The target is the LtfC/p132/Gp6 beta-sandwich domain-containing protein.

Target sequence: MDYTDIGAPQQRIRIWLKRGSPLRFALSPVTLPAGATVTLEAGARSFPATVTADSVSWRIEPADADLIPDRAVVRIRCMFLDDPTTVEPWLKGVVARDD

Starting antibody, VH and VL, each chain numbered sequentially: VH: QVQLVESGPEMRKPGESLKISCKTSGYSFDRHPIAWVRQLPGKGLQWMGIISANKEFIRYHPSVQGHVTMSTDSSLTTAYLQWSSLKASDTGIYYCARLVYYSGSDNKNDSWGQGTLVTVSS VL: DIQLTQSPDSLAVSLGERATINCKSSQSLALPGFNISLLAWYQHKSGQPPKLLFFWATYRASGVSDRFSGSGSGTDFTLTIDNLQAEDVALYYCQHLYSKRFNFGQGTKLEIK

Structure prediction before any mutation:
């Protein structure tokens, strides 16, 4: 990942989806505080990441991935175990379909 | 396979000490905090507290703060709940849990120990 | 501190009918800018650990029957059980993970009428 200046816009991504295929990807290396979670929002749906010691990953099966519309807004955000829960935006983007 | 295995049932008298354990496996212990939840006789579920493996985050419910101590041993991937002086009112079932809100393993489920029955009577 | 109040405290429902359990939070559990609320539903049967039914108010946990549904956001939440079965007899709890203390509601006892 490119380093950004304080206050810079979120990095932008494009997620390509194919009908019938799972959406799989990971961000690594990533080190999170204990209790932190990462979510992928795409359209009206939210998907928690699998968090390991040094990565966050998603596998979204076709039954769910096929329901995400072309040009849906994508957000990846980290939620921290704080009082109250706090949120850090990581990535913003859009879905692209070749249909 | 995520597993939380608690130590066996305990029988004690008031004033005695006790330390119960929750051995974890199948996930990164250092990544995911352990919560303790109890059910006292005739009562509902009561959240007691949460502890991270490195003890960076420790939070007790006020009703048990100063009475119980939560701790961890990362080399054994084990969480502990401890009393220095038990009361009869501590009788109940004690659960450890890894809650889904703060877990990346199995995005659609949490994991619970089987429960430890603690009986405190004269 | 956030308090969760369930209603009713107990209910009896005939087999095959619908059971409805409400949970009200003393303050919003919704994260600003998010479409999730930090509330969970649990089923607790004697002699077993609690079983997660829903997280983020409306997201079904693995292995939970589609007869169960979770709805609501912010401060008002509902657990609904359609086509009630004998195995659904249990205590039901809501819980939040929004702030300082991750309190459960007081519980709702569900019985067969």
């Amino acid at each position: 990942m490119d380093y950004t200046d304080i206050g810079a816009p979120q990095q932008r991504i494009r997620i390509w989806l194919k009908r019938g295929s799972p959406l799989r990807f990971a961000l690594s290396p990533v080190t999170l505080p204990a209790g932190a979670t990462v979510t992928l929002e795409a359209g009206a749906r939210s998907f928690p990441a699998t968090v390991t010691a040094d990565s966050v990953s998603w596998r979204i099966e076709p039954a769910d991935a096929d329901l995400i519309p072309d040009r849906a807004v994508v957000r990846i955000r980290c939620m921290f175990l704080d009082d109250p829960t706090t949120v850090e935006p990581w990535l913003k983007g859009v879905v692209a379909r070749d249909d | 396979q995520v597993q939380l295995v608690e130590s066996g049932p305990e029988m004690r008298k008031p004033g005695e000490s006790l330390k119960i354990s929750c051995k974890t496996s199948g996930y990164s212990f250092d990544r995911h905090p352990i919560a303790w939840v109890r059910q006292l006789p005739g009562k509902g579920l009561q959240w007691m507290g949460i502890i991270s493996a490195n003890k960076e985050f420790i939070r007790y419910h006020p009703s048990v703060q100063g009475h119980v101590t939560m701790s961890t041993d990362s080399s054994l991937t084990t969480a502990y709940l401890q009393w220095s002086s038990l009361k009869a009112s501590d009788t109940g079932i004690y659960y450890c849990a890894r809650l889904v809100y703060y877990s990346g393993s199995d995005n659609k489920n949490d994991s619970w120990g089987q429960g430890t029955l603690v009986t405190v009577s004269s | 501190d956030i308090q969760l109040t369930q209603s009713p405290d107990s209910l009896a429902v005939s087999l095959g009918e619908r059971a409805t359990i409400n949970c009200k939070s003393s303050q919003s559990l919704a994260l600003p800018g998010f479409n999730i609320s930090l509330l969970a539903w649990y089923q607790h049967k004697s002699g077993q650990p609690p079983k997660l039914l829903f997280f983020w108010a409306t997201y079904r946990a693995s292995g939970v029957s589609d007869r169960f549904s979770g709805s609501g956001s912010g401060t008002d939440f509902t657990l609904t059980i359609d086509n009630l079965q004998a195995e659904d007899v249990a205590l039901y709890y809501c819980q939040h993970l929004y702030s300082k203390r991750f309190n459960f509601g007081q519980g709702t006892k569900l019985e067969i009428k």

Structures and changes in binding alike are the output of computational models; none of them has been measured.

The first variant changes two neighbours in CDR-H3 of VH, Y102H + S103I, and yields a binder predicted to grip the target just as firmly as the baseline. Y102 packs against the target's L81; H102 instead makes a hydrogen bond through its backbone to the target's T37. S103 only grazes T37, and I103 does little more, touching T37 and V51 lightly. Trading an aromatic contact for a polar one may roughly balance out, though the two substitutions cannot be separated. The baseline is unchanged.

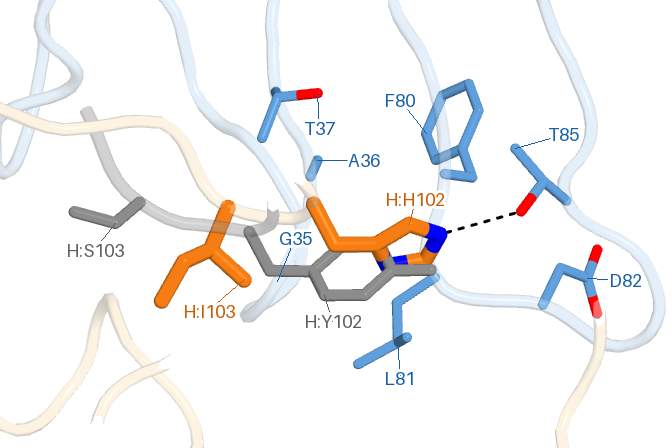
Y102H + S103I in VH, with the old side chains in gray, the new ones in orange and target residues, including T37, L81 and T85, in blue. The close-ups each come from a single predicted structure, whose polar contacts are dashed; only those that persist from model to model count as bonds in the text.

K100L, in CDR-L3 of VL, leaves the binder's predicted hold on the target tighter than the baseline's. K100 packs against the target's D83 and bonds to it through its backbone. L100 lies against L81, D82 and D83, a wider patch of the same loop. Elsewhere, VL F55 and W56 gain packing on the target's P48 and F47, while VL F102 loses its packing on L81. A likely reason is that leucine, nonpolar and uncharged, suits L81 better than lysine does. K100L is carried forward.

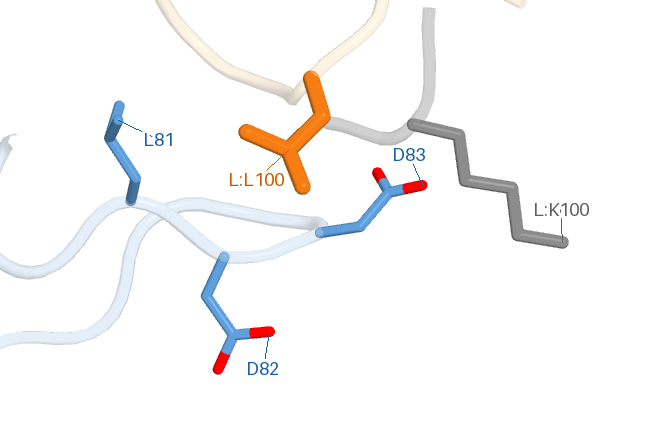
K100L in VL, beside the target's L81, D82 and D83.

F55Y lies in the VL framework, next to CDR-L2. Summed up in a word, its predicted effect is neutral. F55 packs against P48, on a strand of the target, whereas Y55 makes only slight contact with it. The added hydroxyl makes the ring more polar, which may explain the weaker contact with a nonpolar proline, but the loss seems to cost little overall. The baseline keeps F55.

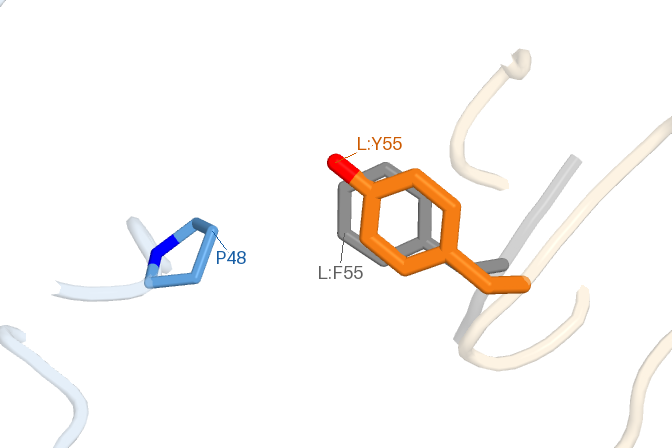
F55Y in VL, beside the target's P48.

Model output for L38R, in CDR-L1 of VL: severely impaired binding to the target. L38 packs against T85, in a target loop. With R38 the model settles on no reliable placement of the binder, so there are no new contacts to compare. The probable difficulty is that a large, charged side chain replaces a compact nonpolar one. L38 stays.

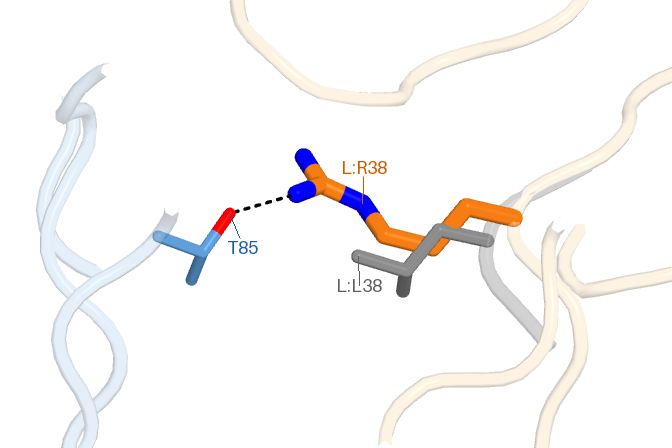
L38R in VL, beside the target's T85.

L100N returns to the CDR-L3 position changed earlier and yields a binder predicted to grip the target far less firmly than the baseline. L100 covers the target's L81, D82 and D83; for N100 no trustworthy pose emerges. Asparagine is shorter than either leucine or lysine and more polar than leucine, so it probably cannot supply the same packing. The baseline retains L100.

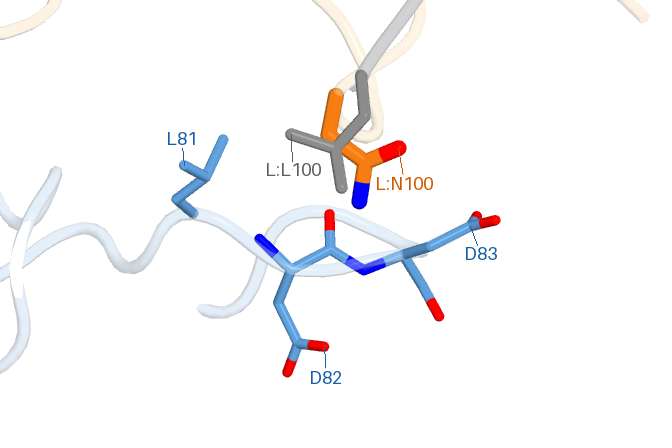
L100N in VL, beside the target's L81, D82 and D83.

F34M, in CDR-L1 of VL, leaves the predicted hold on the target much tighter than the baseline's. F34 packs against R77 and V87, both on target strands. M34 keeps those two contacts and adds T39 and M79, also on strands. Methionine is nonpolar like phenylalanine but lacks the rigid ring, which may let it fit among more of these side chains. F34M joins K100L in the baseline.

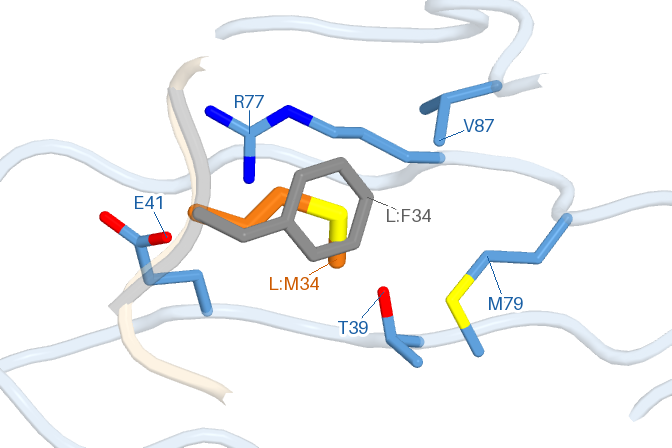
F34M in VL, beside target residues T39, R77, M79 and V87.

S103A, in CDR-H3 of VH, is predicted to be, in a word, neutral. S103 makes only glancing contact with the target's P48 and A49, and A103 has no lasting contact at all. Removing a small hydroxyl from a side chain that was doing so little would be expected to change little. The baseline keeps S103.

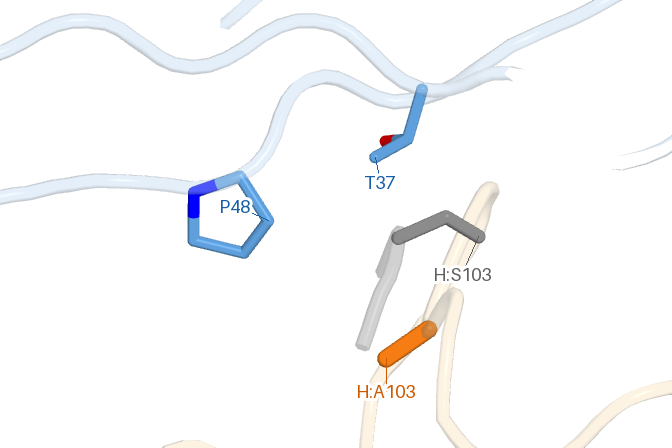
S103A in VH, beside the target's T37 and P48.

Model output for D30T + E56S, in CDR-H1 and CDR-H2 of VH: severely impaired binding to the target. D30 just reaches the target's A34, and E56 has no lasting contact. Once both are replaced, the model no longer finds a dependable pose. Two negative charges disappear together, but the contacts do not explain so large a loss, nor do they show which substitution matters more. Both acids remain in the baseline.

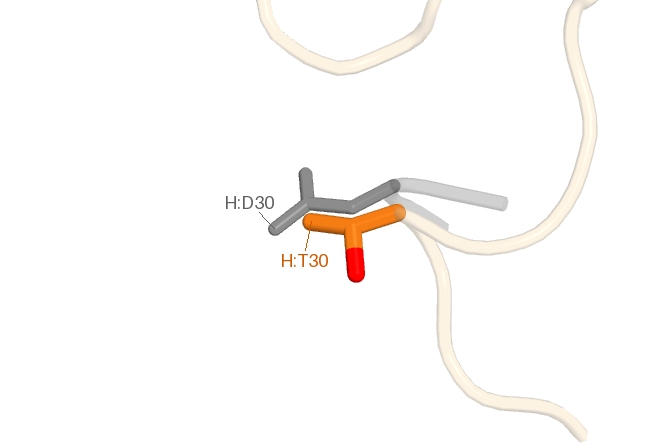
D30T in VH, with the variant laid onto the earlier design's pose and no target residue close enough to be drawn.

V100G, in CDR-H3 of VH, yields a binder predicted to grip the target far less firmly than the baseline. Neither V100 nor G100 has a lasting contact with the target, yet the whole pose shifts. In VL, I36 no longer packs on M79, W56 no longer packs on S46, and Y98 loses a backbone-to-backbone hydrogen bond with T85. Glycine has no side chain, so the loop may lose internal support that valine provides. V100 stays.

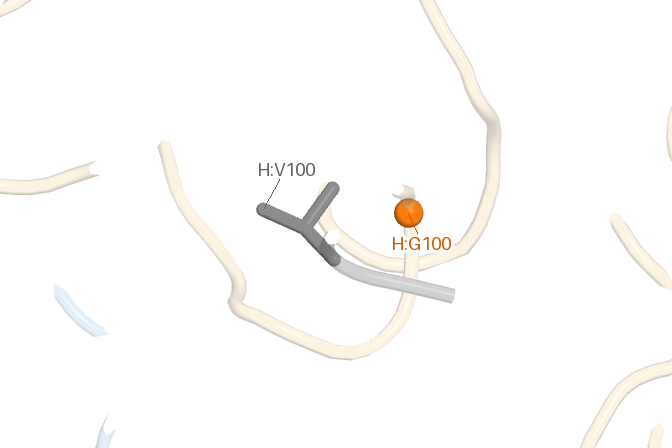
V100G in VH, with no target residue close enough to be drawn.

Y98S + S99L, adjacent in CDR-L3 of VL, leaves the predicted hold on the target much looser than the baseline's. Y98 packs against P84 and makes backbone hydrogen bonds with T85, both in a target loop; S99 lightly touches the residues from D82 to T85. The variant gives no pose that can be relied on. Loss of the large aromatic ring at position 98 may contribute, but the pair does not isolate it. The baseline keeps both residues.

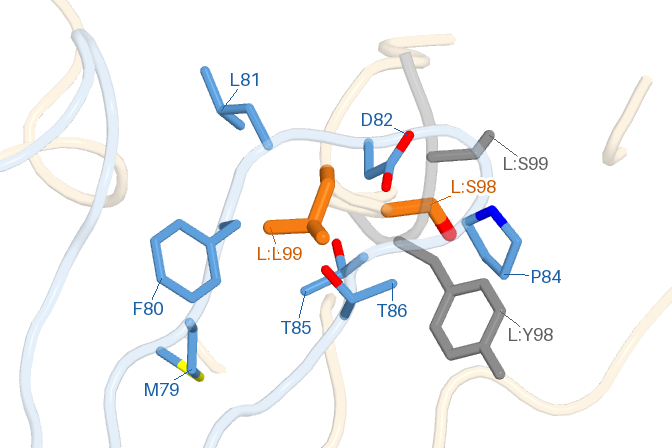
Y98S + S99L in VL, with the variant laid onto the earlier design's pose, near target residues including D82, P84 and T85.

Y101G in CDR-H3 of VH + N35H in CDR-L1 of VL is, in a word, predicted to be better. Y101 has no lasting contact with the target, and neither does G101. N35 merely brushes E41 and A44, whereas H35 forms a hydrogen bond with E41, on a target strand. Nearby in VH, L99 now packs on L81, and the side chain of Y102 bonds to the backbone of F80 and L81. A polar histidine plausibly suits the acidic E41, but the share owed to each substitution is unknown. Both are carried forward.

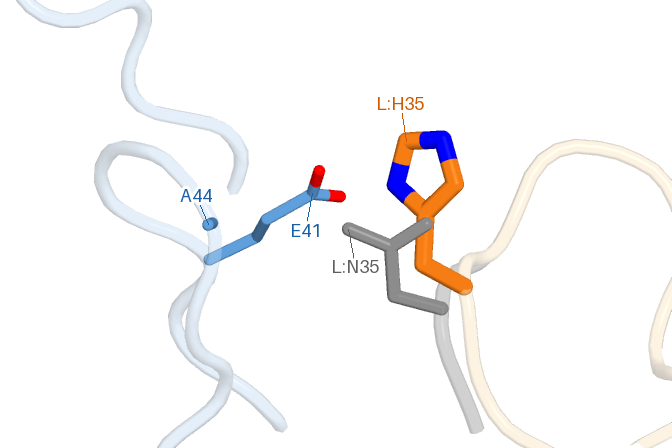
N35H in VL, beside the target's E41 and A44.

Model output for P33V, in CDR-H1 of VH: impaired binding to the target. P33 packs against A34 and G35 in a target loop; V33 keeps A34 but exchanges G35 for L81. VL Y98 and S99 gain contacts with T85, yet VH L99 loses its packing on L81, and Y102 loses both its packing on T37 and its bond to the backbone of F80. Valine's different shape may disturb these neighbours, outweighing the gains. P33 stays.

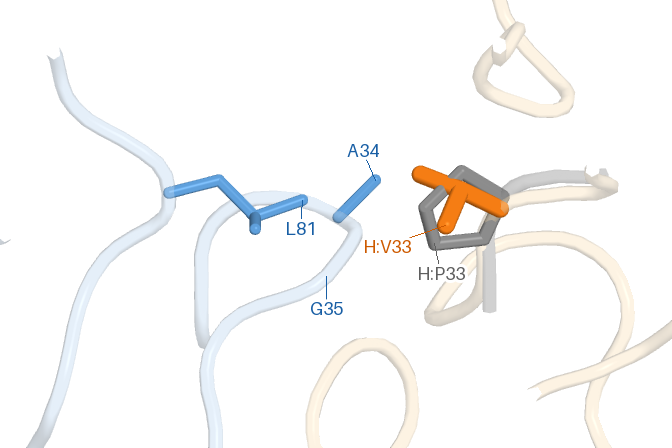
P33V in VH, beside the target's A34, G35 and L81.

Y102T in CDR-H3 of VH + T58S in CDR-L2 of VL yields a binder predicted to grip the target less firmly than the baseline. Y102 packs against T37, M79, L81 and T85, and its side chain bonds to the backbone of F80 and L81. T102 retains only the packing on L81. Position 58 lacks lasting target contact before and after. Threonine is much smaller than tyrosine and has no ring, the likeliest source of the loss, although the pair leaves some doubt. The baseline is unchanged.

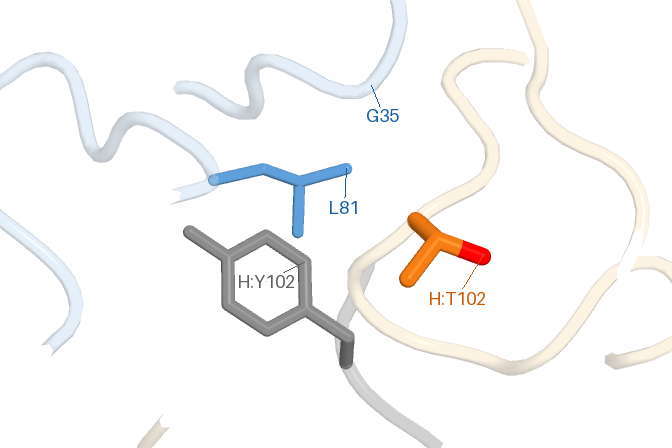
Y102T in VH, with the old binder laid onto the new pose, beside the target's G35 and L81.

I36P, in CDR-L1 of VL, leaves the predicted hold on the target much looser than the baseline's. I36 packs against M79, on a target strand; P36 rests on S46 instead. H35 gains contact with A44, but in VH L99 loses L81 and Y102 loses T37. Part of the cost may be that a nonpolar side chain gives up a nonpolar partner. I36 is retained.

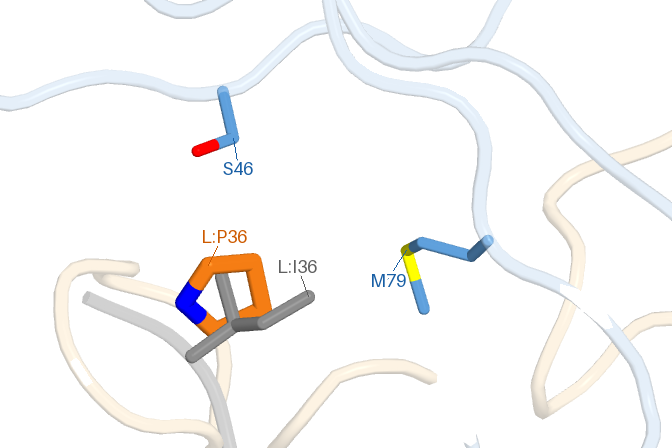
I36P in VL, beside the target's S46 and M79.

P33V + Y102T, both in VH, is predicted to be, in a word, worse. V33 packs on L81 but no longer on A34 or G35, and T102 keeps only L81 from the broad contacts of Y102. G104 gains a backbone-to-backbone hydrogen bond with V51, while VL L38 loses T85 and Y98 loses P84. The smaller threonine probably leaves much of the tyrosine's contact area unfilled, and the valine does not make up for it. The baseline keeps P33 and Y102.

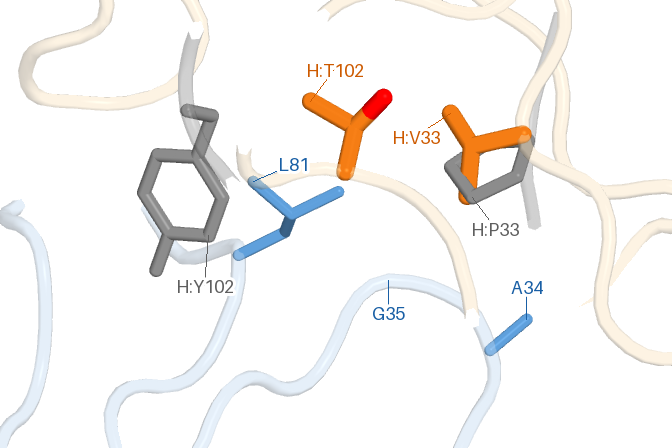
P33V + Y102T in VH, with the old binder laid onto the new pose, beside the target's A34, G35 and L81.

Model output for S99R, in CDR-L3 of VL: impaired binding to the target. S99 packs on D83; R99 does too, and adds a salt bridge to it. Against that gain, VH Y102 loses its bond to the backbone of L81, and in VL L31 loses V87 and L38 loses T85. The bulk of arginine may disturb the surrounding fit more than its charge helps. S99 stays.

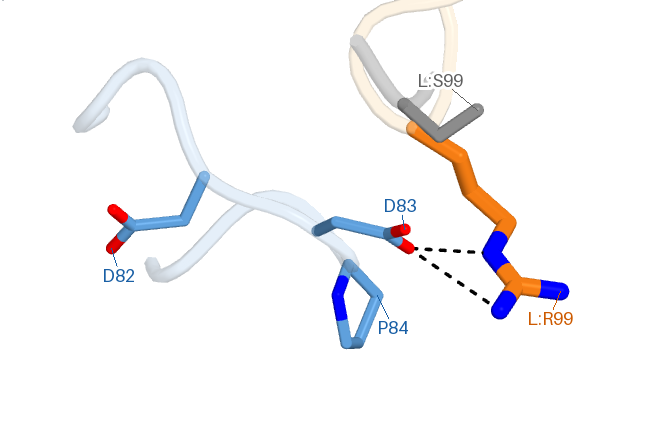
S99R in VL, beside the target's D82, D83 and P84.

The best design overall therefore carries K100L, F34M and N35H in VL and Y101G in VH, and its predicted binding is far better than that of the starting antibody.

Final antibody, VH and VL: VH: QVQLVESGPEMRKPGESLKISCKTSGYSFDRHPIAWVRQLPGKGLQWMGIISANKEFIRYHPSVQGHVTMSTDSSLTTAYLQWSSLKASDTGIYYCARLVGYSGSDNKNDSWGQGTLVTVSS VL: DIQLTQSPDSLAVSLGERATINCKSSQSLALPGMHISLLAWYQHKSGQPPKLLFFWATYRASGVSDRFSGSGSGTDFTLTIDNLQAEDVALYYCQHLYSLRFNFGQGTKLEIK

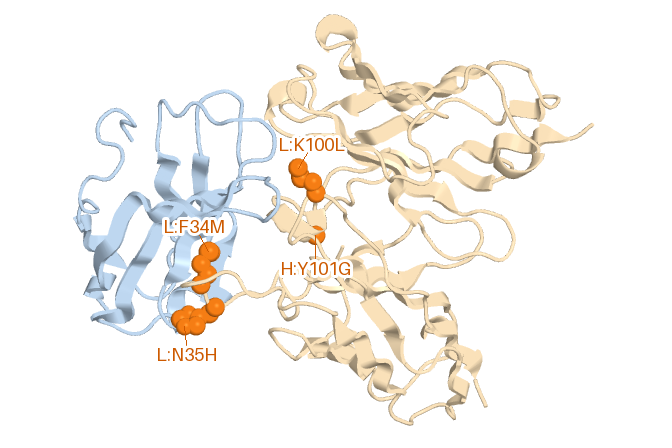
The whole final complex, with the target in pale blue, the binder in pale orange and the side chains that differ from the start as orange spheres.

What this target wants, as far as the predictions show, is a closely fitted, mostly nonpolar surface with a few well-placed polar contacts. In CDR-L1 of VL, they favor methionine over phenylalanine at 34, facing T39, R77, M79 and V87; isoleucine rather than proline at 36; and leucine rather than arginine at 38. Histidine at 35 can bond to E41, though its benefit was seen only together with Y101G in VH.

In CDR-L3, leucine at 100 is favored over lysine, and asparagine fares far worse than leucine. At 99, serine is preferred to arginine: a new salt bridge to D83 does not pay if contacts elsewhere are lost. Keeping Y98 is prudent, although it was changed only alongside S99.

In VH, proline at 33 is favored over valine, and tyrosine at 102 appears better than threonine, though threonine was never tried alone. Histidine at 102, tried with S103I in the starting antibody, was neutral, so the demand for tyrosine may depend on the surrounding design. V100 deserves protection despite touching nothing on the target, and D30 and E56 should not be removed together. By contrast, VL 55 tolerates tyrosine and VH 103 tolerates alanine, so neither looks like a place where much is won or lost.